Q: The target is a DUF2007 domain-containing protein from Marinilabiliaceae, possibly just one domain of it: MKRIIYGHRVDIEIYKALLEEADITCLVKNEFEEAASAGFGSGLPGNADLFVDESDFDKAETIINAYKESNE

The starting binder is a nanobody: QVQLVESGGGSVQPGESLRLSCQASGRGSFITTFAWYRQAPGKQRELVARITLADRAKYGDSAWGRFTISRDNTRNTVYLQMTSLNVEDTAVYYCNGEIYKIRPGQPPADYWGRGTQVTVSS

Predicted starting complex, target first:
């Protein structure tokens, strides 16, 4: 899987919902929990990374960008 | 406000083809499911085709095998390619767009275009 976008968890959950409606498998990784689990004790609370399969990357990026443009 | 605008309607002869387009615009206008409906004079509105964000298409009985729905998310646009048209296809064709609950607290909503006339006559 490849990281497609990083941001605030609320926004990341919106993008996840869009990609699921498009039948695109995705994974959310909480930056704070990831860093704490690895023993670094840092990371921004409320932020996350979104990952997709490499084969879906271009389609997922198109959907996310189109959504963002319609909401600006 | 979300706005759907159809184009591509017109008059053709039986057996000919037309391509309809519908573009969504406005704040919050990213459509999750597009559909085409049609209404002939004196008849109830009927589903012609619908397409999801996953590019899954469903067709009404009258369209099956002759019409193709597709979408271009970069243009927020849905298309209907109509082939082998006959006089029974004469109707006003309406674009429908659904926005399923993507943001927390957003109610589900759907939007309609004003319609475009398709006339098939010899």
């Amino acid at each position: 899987m490849k990281r497609i976008i990083y941001g605030h968890r609320v926004d990341i959950e919106i993008y996840k919902a869009l990609l699921e409606e498009a039948d695109i498998t995705c994974l959310v990784k909480n930056e704070f929990e990831e860093a704490a689990s690895a023993g670094f004790g840092s990371g921004l609370p409320g932020n996350a990374d979104l990952f997709v399969d490499e084969s879906d990357f271009d389609k997922a990026e198109t959907i996310i960008n189109a959504y963002k443009e319609s909401n600006e | 406000q979300v706005q759907l605008v159809e184009s591509g309607g017109g008059s053709v002869q039986p057996g000919e083809s037309l391509r309809l387009s519908c573009q969504a615009s406005g704040r919050g206008s990213f459509i999750t499911t597009f559909a085409w409906y049609r209404q002939a004079p004196g008849k109830q509105r009927e589903l012609v085709a619908r397409i999801t964000l996953a590019d899954r298409a469903k067709y009404g009985d009258s369209a099956w095998g002759r019409f193709t729905i597709s979408r271009d998310n970069t243009r927020n646009t849905v298309y209907l390619q109509m082939t082998s048209l006959n006089v029974e296809d004469t109707a006003v064709y309406y674009c429908n767009g659904e926005i399923y609950k993507i943001r927390p607290g957003q109610p589900p909503a759907d939007y309609w275009g004003r319609g475009t006339q398709v006339t098939v006559s010899s």

Where do they meet?

A: The site is mostly helical, with hydrophobic I14, A17, L18, A22, I63, A66 and Y67 alongside charged E21, D23 and K59 and polar S70 and N71. The binder reaches it with all three CDR loops. Numbering is sequential along each chain, not by an antibody scheme. Every structure and effect here comes from computation, not measurement.

Q: The starting design is the first parent, meaning the best so far. In the binder, G28 hydrogen-bonds backbone to backbone with target S70, L53 packs against L18, E21, A22 and I63, A54 meets A22 and D23, and R56 forms a salt bridge with D23. Do G28S, L53M, A54V and R56S leave predicted binding unchanged?

A: No, it drops sharply, and the candidate has no reliable pose. No single replacement can be blamed.

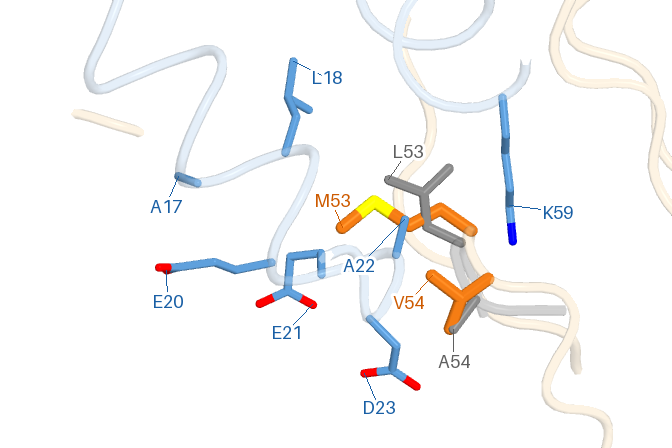
L53M and A54V overlaid on the parent's pose near target L18, E21, A22 and D23, with old side chains gray, new ones orange and target residues blue. Dashes in these pictures mark polar contacts in a single prediction; the description keeps to bonds found in a majority of the models.

Q: Might L53D with A54P, at those same CDR2 contacts, be expected to bind more poorly?

A: Yes, much poorer binding is expected, with no dependable pose. Aspartate would bring negative charge to a hydrophobic patch beside target E21, and proline may distort the loop; either could be responsible.

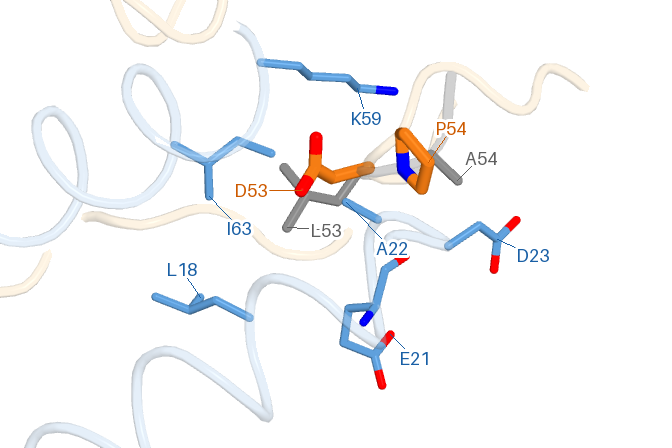
L53D and A54P overlaid on the parent's pose near target L18, E21, A22 and D23.

Q: Binder Y100, in CDR3, only grazes target E21. Does Y100K enhance predicted binding?

A: Yes, and this candidate becomes the parent. K100 lies against E21, although binder R103 loses its hydrogen bond to target Y67. A flexible, positive side chain probably suits this acidic neighbor.

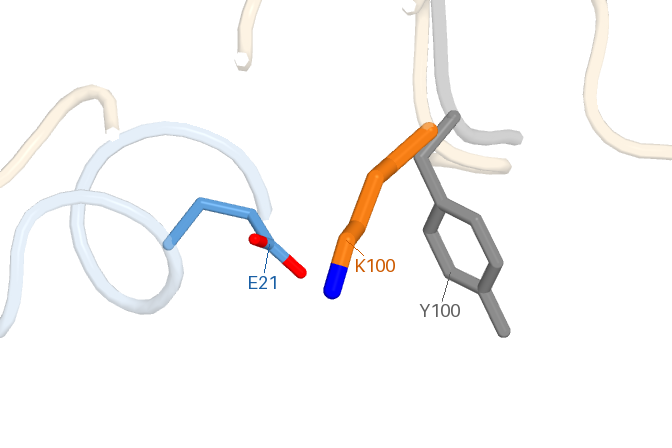
Y100K beside target E21.

Q: Binder G26 skims target S70, and R103 rests on I14. Do G26F and R103I make the modelled association less stable?

A: Yes, far less, and no pose is trustworthy. Losing glycine's flexibility or arginine's reach and charge could each matter.

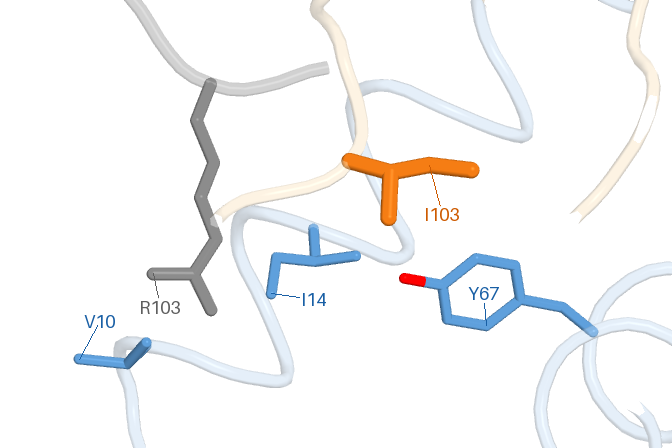
R103I overlaid on the parent's pose near target V10, I14 and Y67.

Q: Binder R56 pairs with target D23, and K100 lies against E21. Up, down or flat: how do R56K and K100R affect predicted binding?

A: Flat, so the parent stays. K56 keeps the salt bridge, while R100 makes only faint contact with E21. Both replacements preserve charge, which may explain the tolerance.

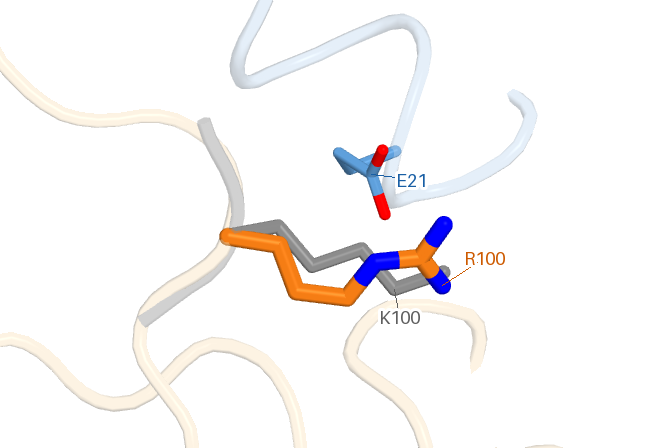
K100R beside target E21.

Q: Binder F30, in CDR1, nestles against target L18, I63, A66 and Y67, and R103 against I14. Do F30M and R103V leave predicted binding unchanged?

A: No, it falls steeply, without a credible pose. Methionine may fill the patch less well than a ring, but the loss of R103 could equally be the cause.

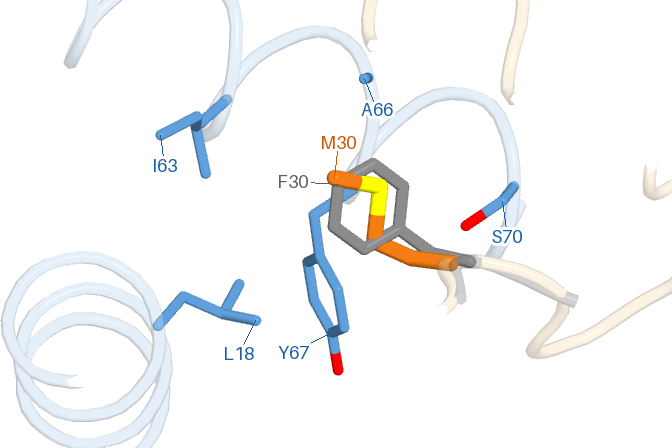
F30M among target L18, I63, A66 and Y67.

Q: Binder R27 brushes target S70, N71 and E72, while R56 pairs with D23. Might R27M with R56E be expected to bind more poorly?

A: Yes, far more poorly, and the model cannot place it with confidence. Both replacements remove positive charge facing an acidic target, but this candidate cannot separate their effects.

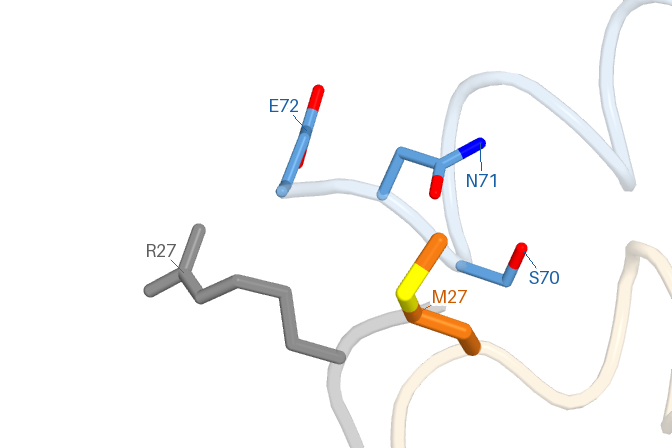
R27M overlaid on the parent's pose near target S70, N71 and E72.

Q: Binder S29 just reaches target S70, and R103 rests on I14. Do S29D and R103Y enhance predicted binding?

A: No, they greatly reduce it and leave no reliable pose. The binder again becomes more negative. Replacing R103 keeps coinciding with large losses, though always alongside another replacement.

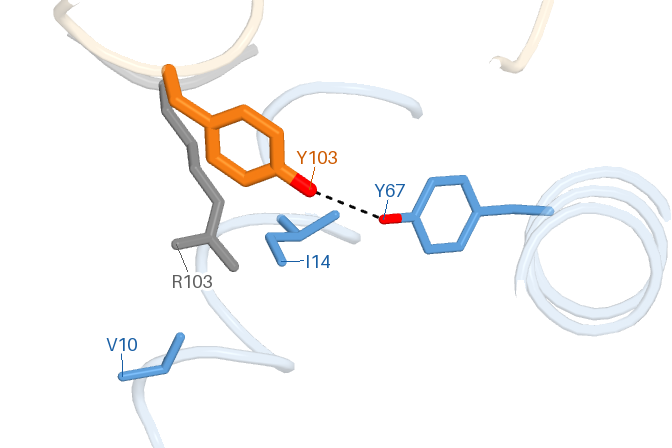
R103Y near target V10, I14 and Y67.

Q: Binder G26 lightly touches target S70, as R27 does S70, N71 and E72. Do G26S and R27K make the modelled association less stable?

A: Yes, much less. S26 still skims S70 and K27 skims S70 and E72, while binder F30 loses contact with I63. These small shifts hardly explain the drop; the shape of CDR1 may be involved.

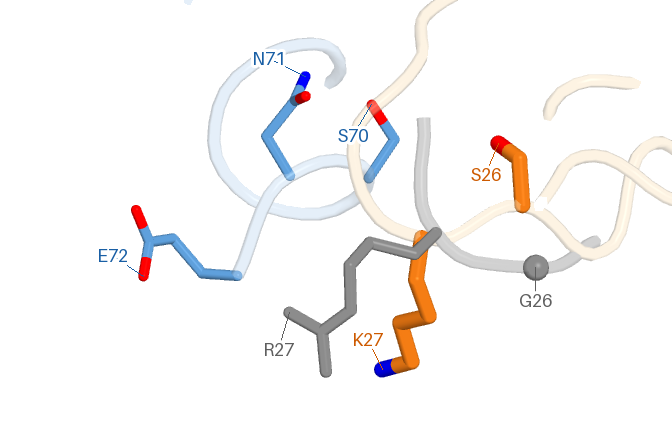
G26S and R27K near target S70, N71 and E72.

Q: Binder T32, I99 and D110 have no steady target contact, and K100 lies against E21. Up, down or flat: what is predicted for T32L, I99T, K100R and D110S together?

A: Flat, and none is kept. L32 reaches E21 and R100 moves onto I14, while T99 and S110 stay clear. The binder loses its F30 contact with I63, its I102 contact with I14 and its D55 salt bridge with K59. Gains and losses may cancel.

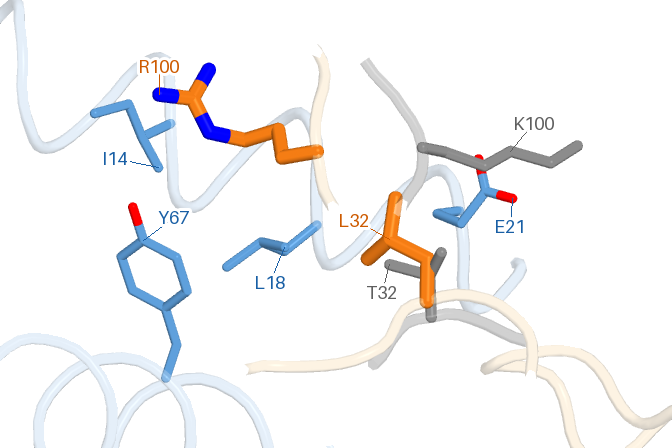
K100R and T32L near target I14, L18, E21 and Y67.

Q: Does R56E alone, at the binder's salt bridge with target D23, leave predicted binding unchanged?

A: Yes, essentially, and the parent stays. E56 puts a like charge near D23, and binder F30 slips off I63, so the bridge appears dispensable. That shifts suspicion for the earlier R27M and R56E result toward R27M, or the combination.

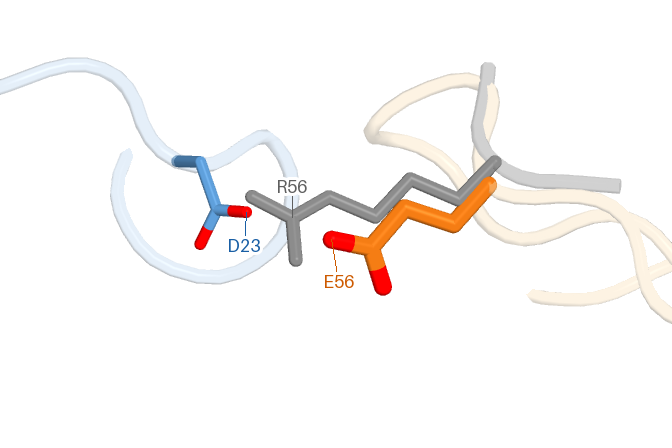
R56E beside target D23.

Q: In CDR3, binder I102 packs against target I14 and A17, while A109 has no lasting contact. Might I102L with A109G be expected to bind more poorly?

A: No, it should bind better, and it becomes the parent. L102 meets I14, L18 and Y67; G109 stays off the target. Leucine branches farther from the backbone and may fit this hydrophobic surface better, though glycine could also help the loop settle.

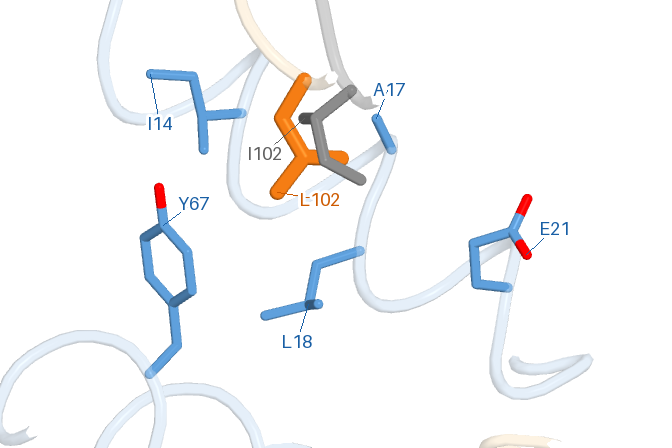
I102L among target I14, A17, L18, E21 and Y67.

Q: Binder T32, in CDR1, now grazes target L18. Does T32F enhance predicted binding?

A: Yes, and it is carried forward. F32 packs against L18 and E21. Binder L53 gives up L18, while Q106 gains packing and a hydrogen bond with target Y67. The large ring probably covers hydrophobic surface that threonine leaves exposed.

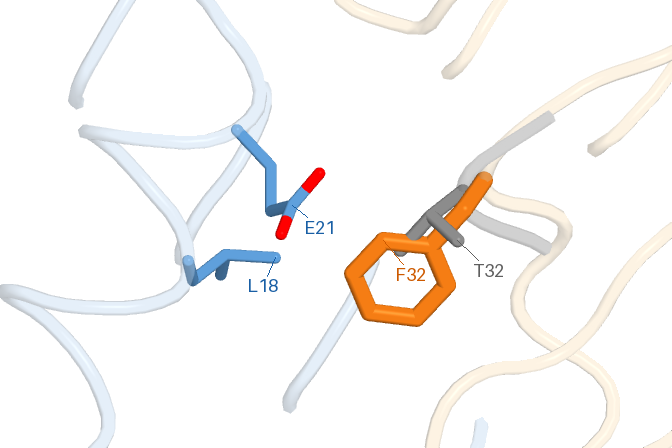
T32F beside target L18 and E21.

Q: Binder L53 now touches target E21, A22 and I63. Does L53I make the modelled association less stable?

A: Yes, so leucine stays. I53 keeps E21 and A22 but misses I63. Branching next to the backbone may fit this spot less well, despite similar hydrophobicity.

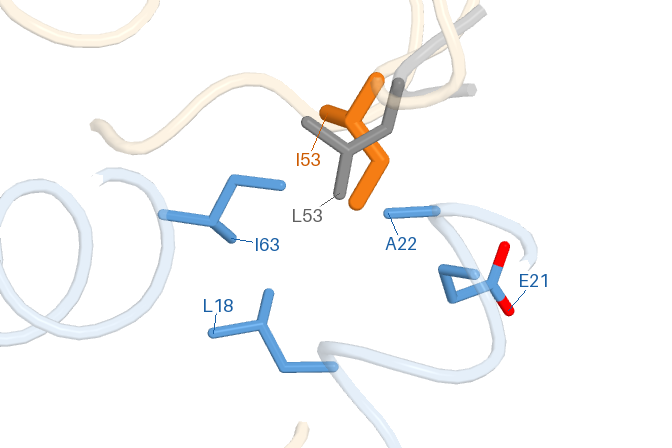
L53I near target L18, E21, A22 and I63.

Q: Binder G28 has its backbone hydrogen bond with target S70; A57, I99 and D110 make no steady contact. Up, down or flat: how do G28Q, A57T, I99T and D110S affect predicted binding?

A: Up, and all four enter the parent. Q28 keeps the S70 bond and adds one to the backbone of N71, while binder S29 and F30 gain backbone hydrogen bonds to N71. T57, T99 and S110 remain off the target. Binder L53 loses I63, so that contact is apparently not essential, and Q106 loses Y67. The CDR1 bonds plausibly drive the gain, but G28Q is not isolated.

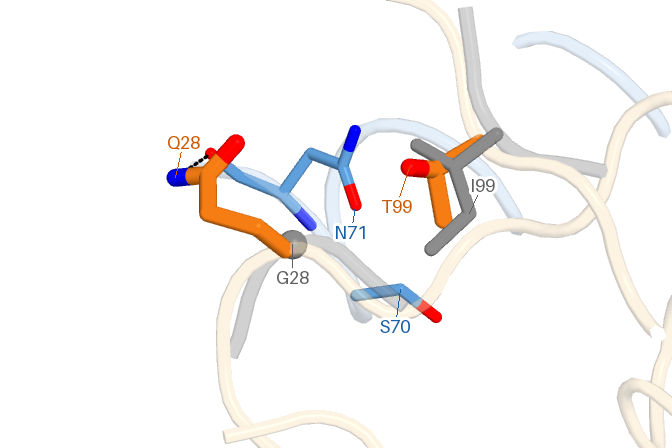
G28Q and I99T, with target S70 and N71.

Q: Binder S29 now has that backbone hydrogen bond to target N71. Does S29T leave predicted binding unchanged?

A: No, it goes down a long way. T29 bonds to S70 instead, binder F30 loses its bond to N71, and L102 loses contact with A17. A new salt bridge from binder R103 to D11 and a hydrogen bond from Q106 to Y67 do not compensate. The extra methyl group probably disturbs how CDR1 lines up with N71.

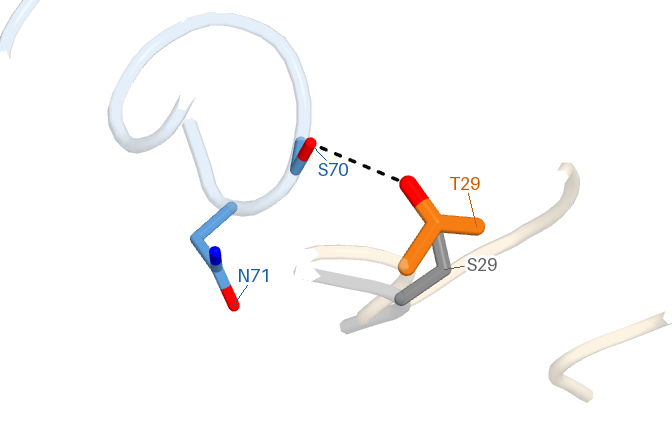
S29T beside target S70 and N71.

Q: Binder K58, in CDR2, has no lasting target contact. Might K58E be expected to bind more poorly?

A: No, binding should be similar, and the parent stays. E58 is also out of reach, which probably explains the tolerance. Binder L53 regains I63, R103 forms salt bridges with D11 and E72, and L102 loses A17, with little net effect.

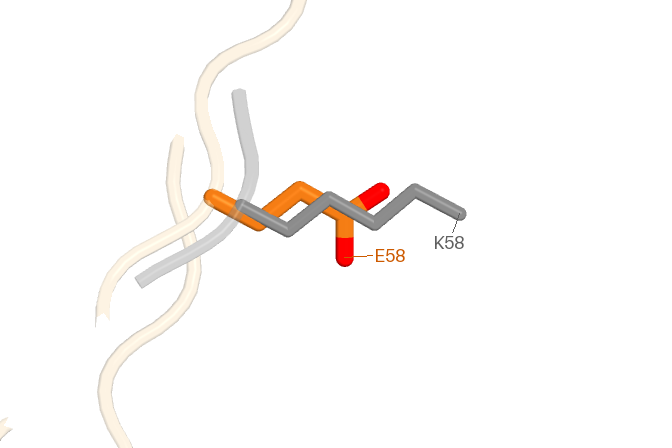
K58E, with no target residue close enough to be drawn.

Q: Binder F32 covers target L18 and E21, L53 meets E21 and A22, R56 pairs with D23, and R103 brushes V10 and I14. Do F32L, L53I, R56S and R103Y enhance predicted binding?

A: No, they reduce it severely, with no believable pose. L53I is already unfavorable alone, and losing the ring at 32 or the arginine at 103 may add to that.

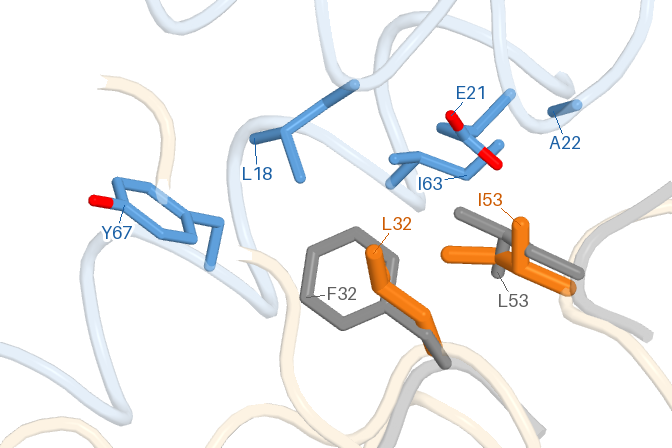
L53I and F32L near target L18, E21, A22, I63 and Y67.

Q: Binder R27 skims target S70, Q28 bonds to S70 and N71, D55 pairs with K59, and L102 packs against I14, A17, L18 and Y67. Do R27V, Q28R, D55Q and L102P make the modelled association less stable?

A: Yes, far less, and the pose is unresolved. Proline would likely shrink a broad hydrophobic contact and constrain CDR3, but all three loops change together, so the cause is uncertain.

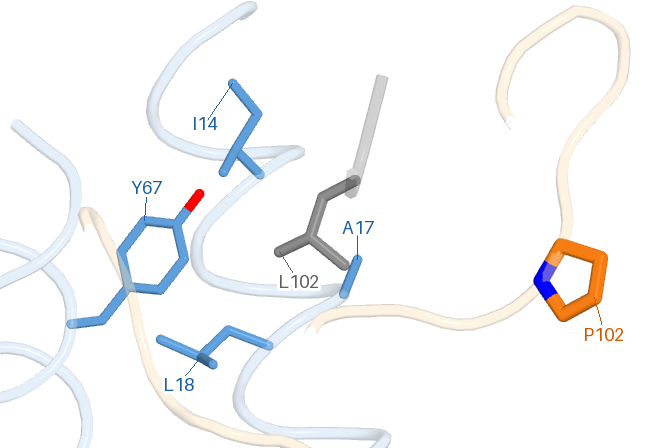
L102P overlaid on the parent's pose near target I14, A17, L18 and Y67.

Q: Which design comes out best overall?

A: The one carrying G28Q, T32F, A57T, I99T, Y100K, I102L, A109G and D110S. It is predicted to bind far better than the start, with a confidently modelled interface: QVQLVESGGGSVQPGESLRLSCQASGRQSFIFTFAWYRQAPGKQRELVARITLADRTKYGDSAWGRFTISRDNTRNTVYLQMTSLNVEDTAVYYCNGETKKLRPGQPPGSYWGRGTQVTVSS

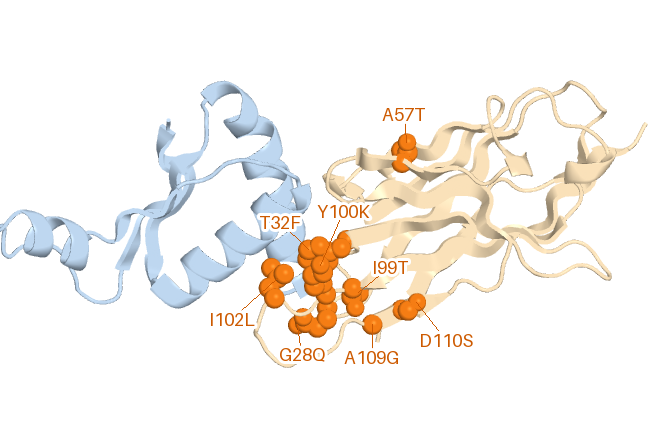
The whole final complex, with the target pale blue, the binder pale orange and side chains that differ from the start as orange spheres.

Q: What does this target want from a binder?

A: The predictions favor hydrophobic cover around target L18. Binder F30 lies on L18, A66 and Y67, F32 on L18 and E21, and L102 on I14, A17, L18 and Y67. Leucine is preferred to isoleucine at binder 53, against E21 and A22, with small A54 next door.

They also favor a CDR1 that hydrogen-bonds to target S70 and N71 through binder Q28, S29 and F30, and a positive side chain at binder 100, where lysine ends up in a salt bridge with E21. Binder D55 and R56 pair with target K59 and D23, but those bridges seem less important, since candidates lacking either can match their parent.

The clearest things to avoid are threonine at binder 29 and isoleucine at 53, each predicted to weaken binding on its own. Replacing binder G26, R27 or R103, or putting proline at 54 or 102, always accompanies a large predicted loss, but only in combinations, so those warnings are less certain.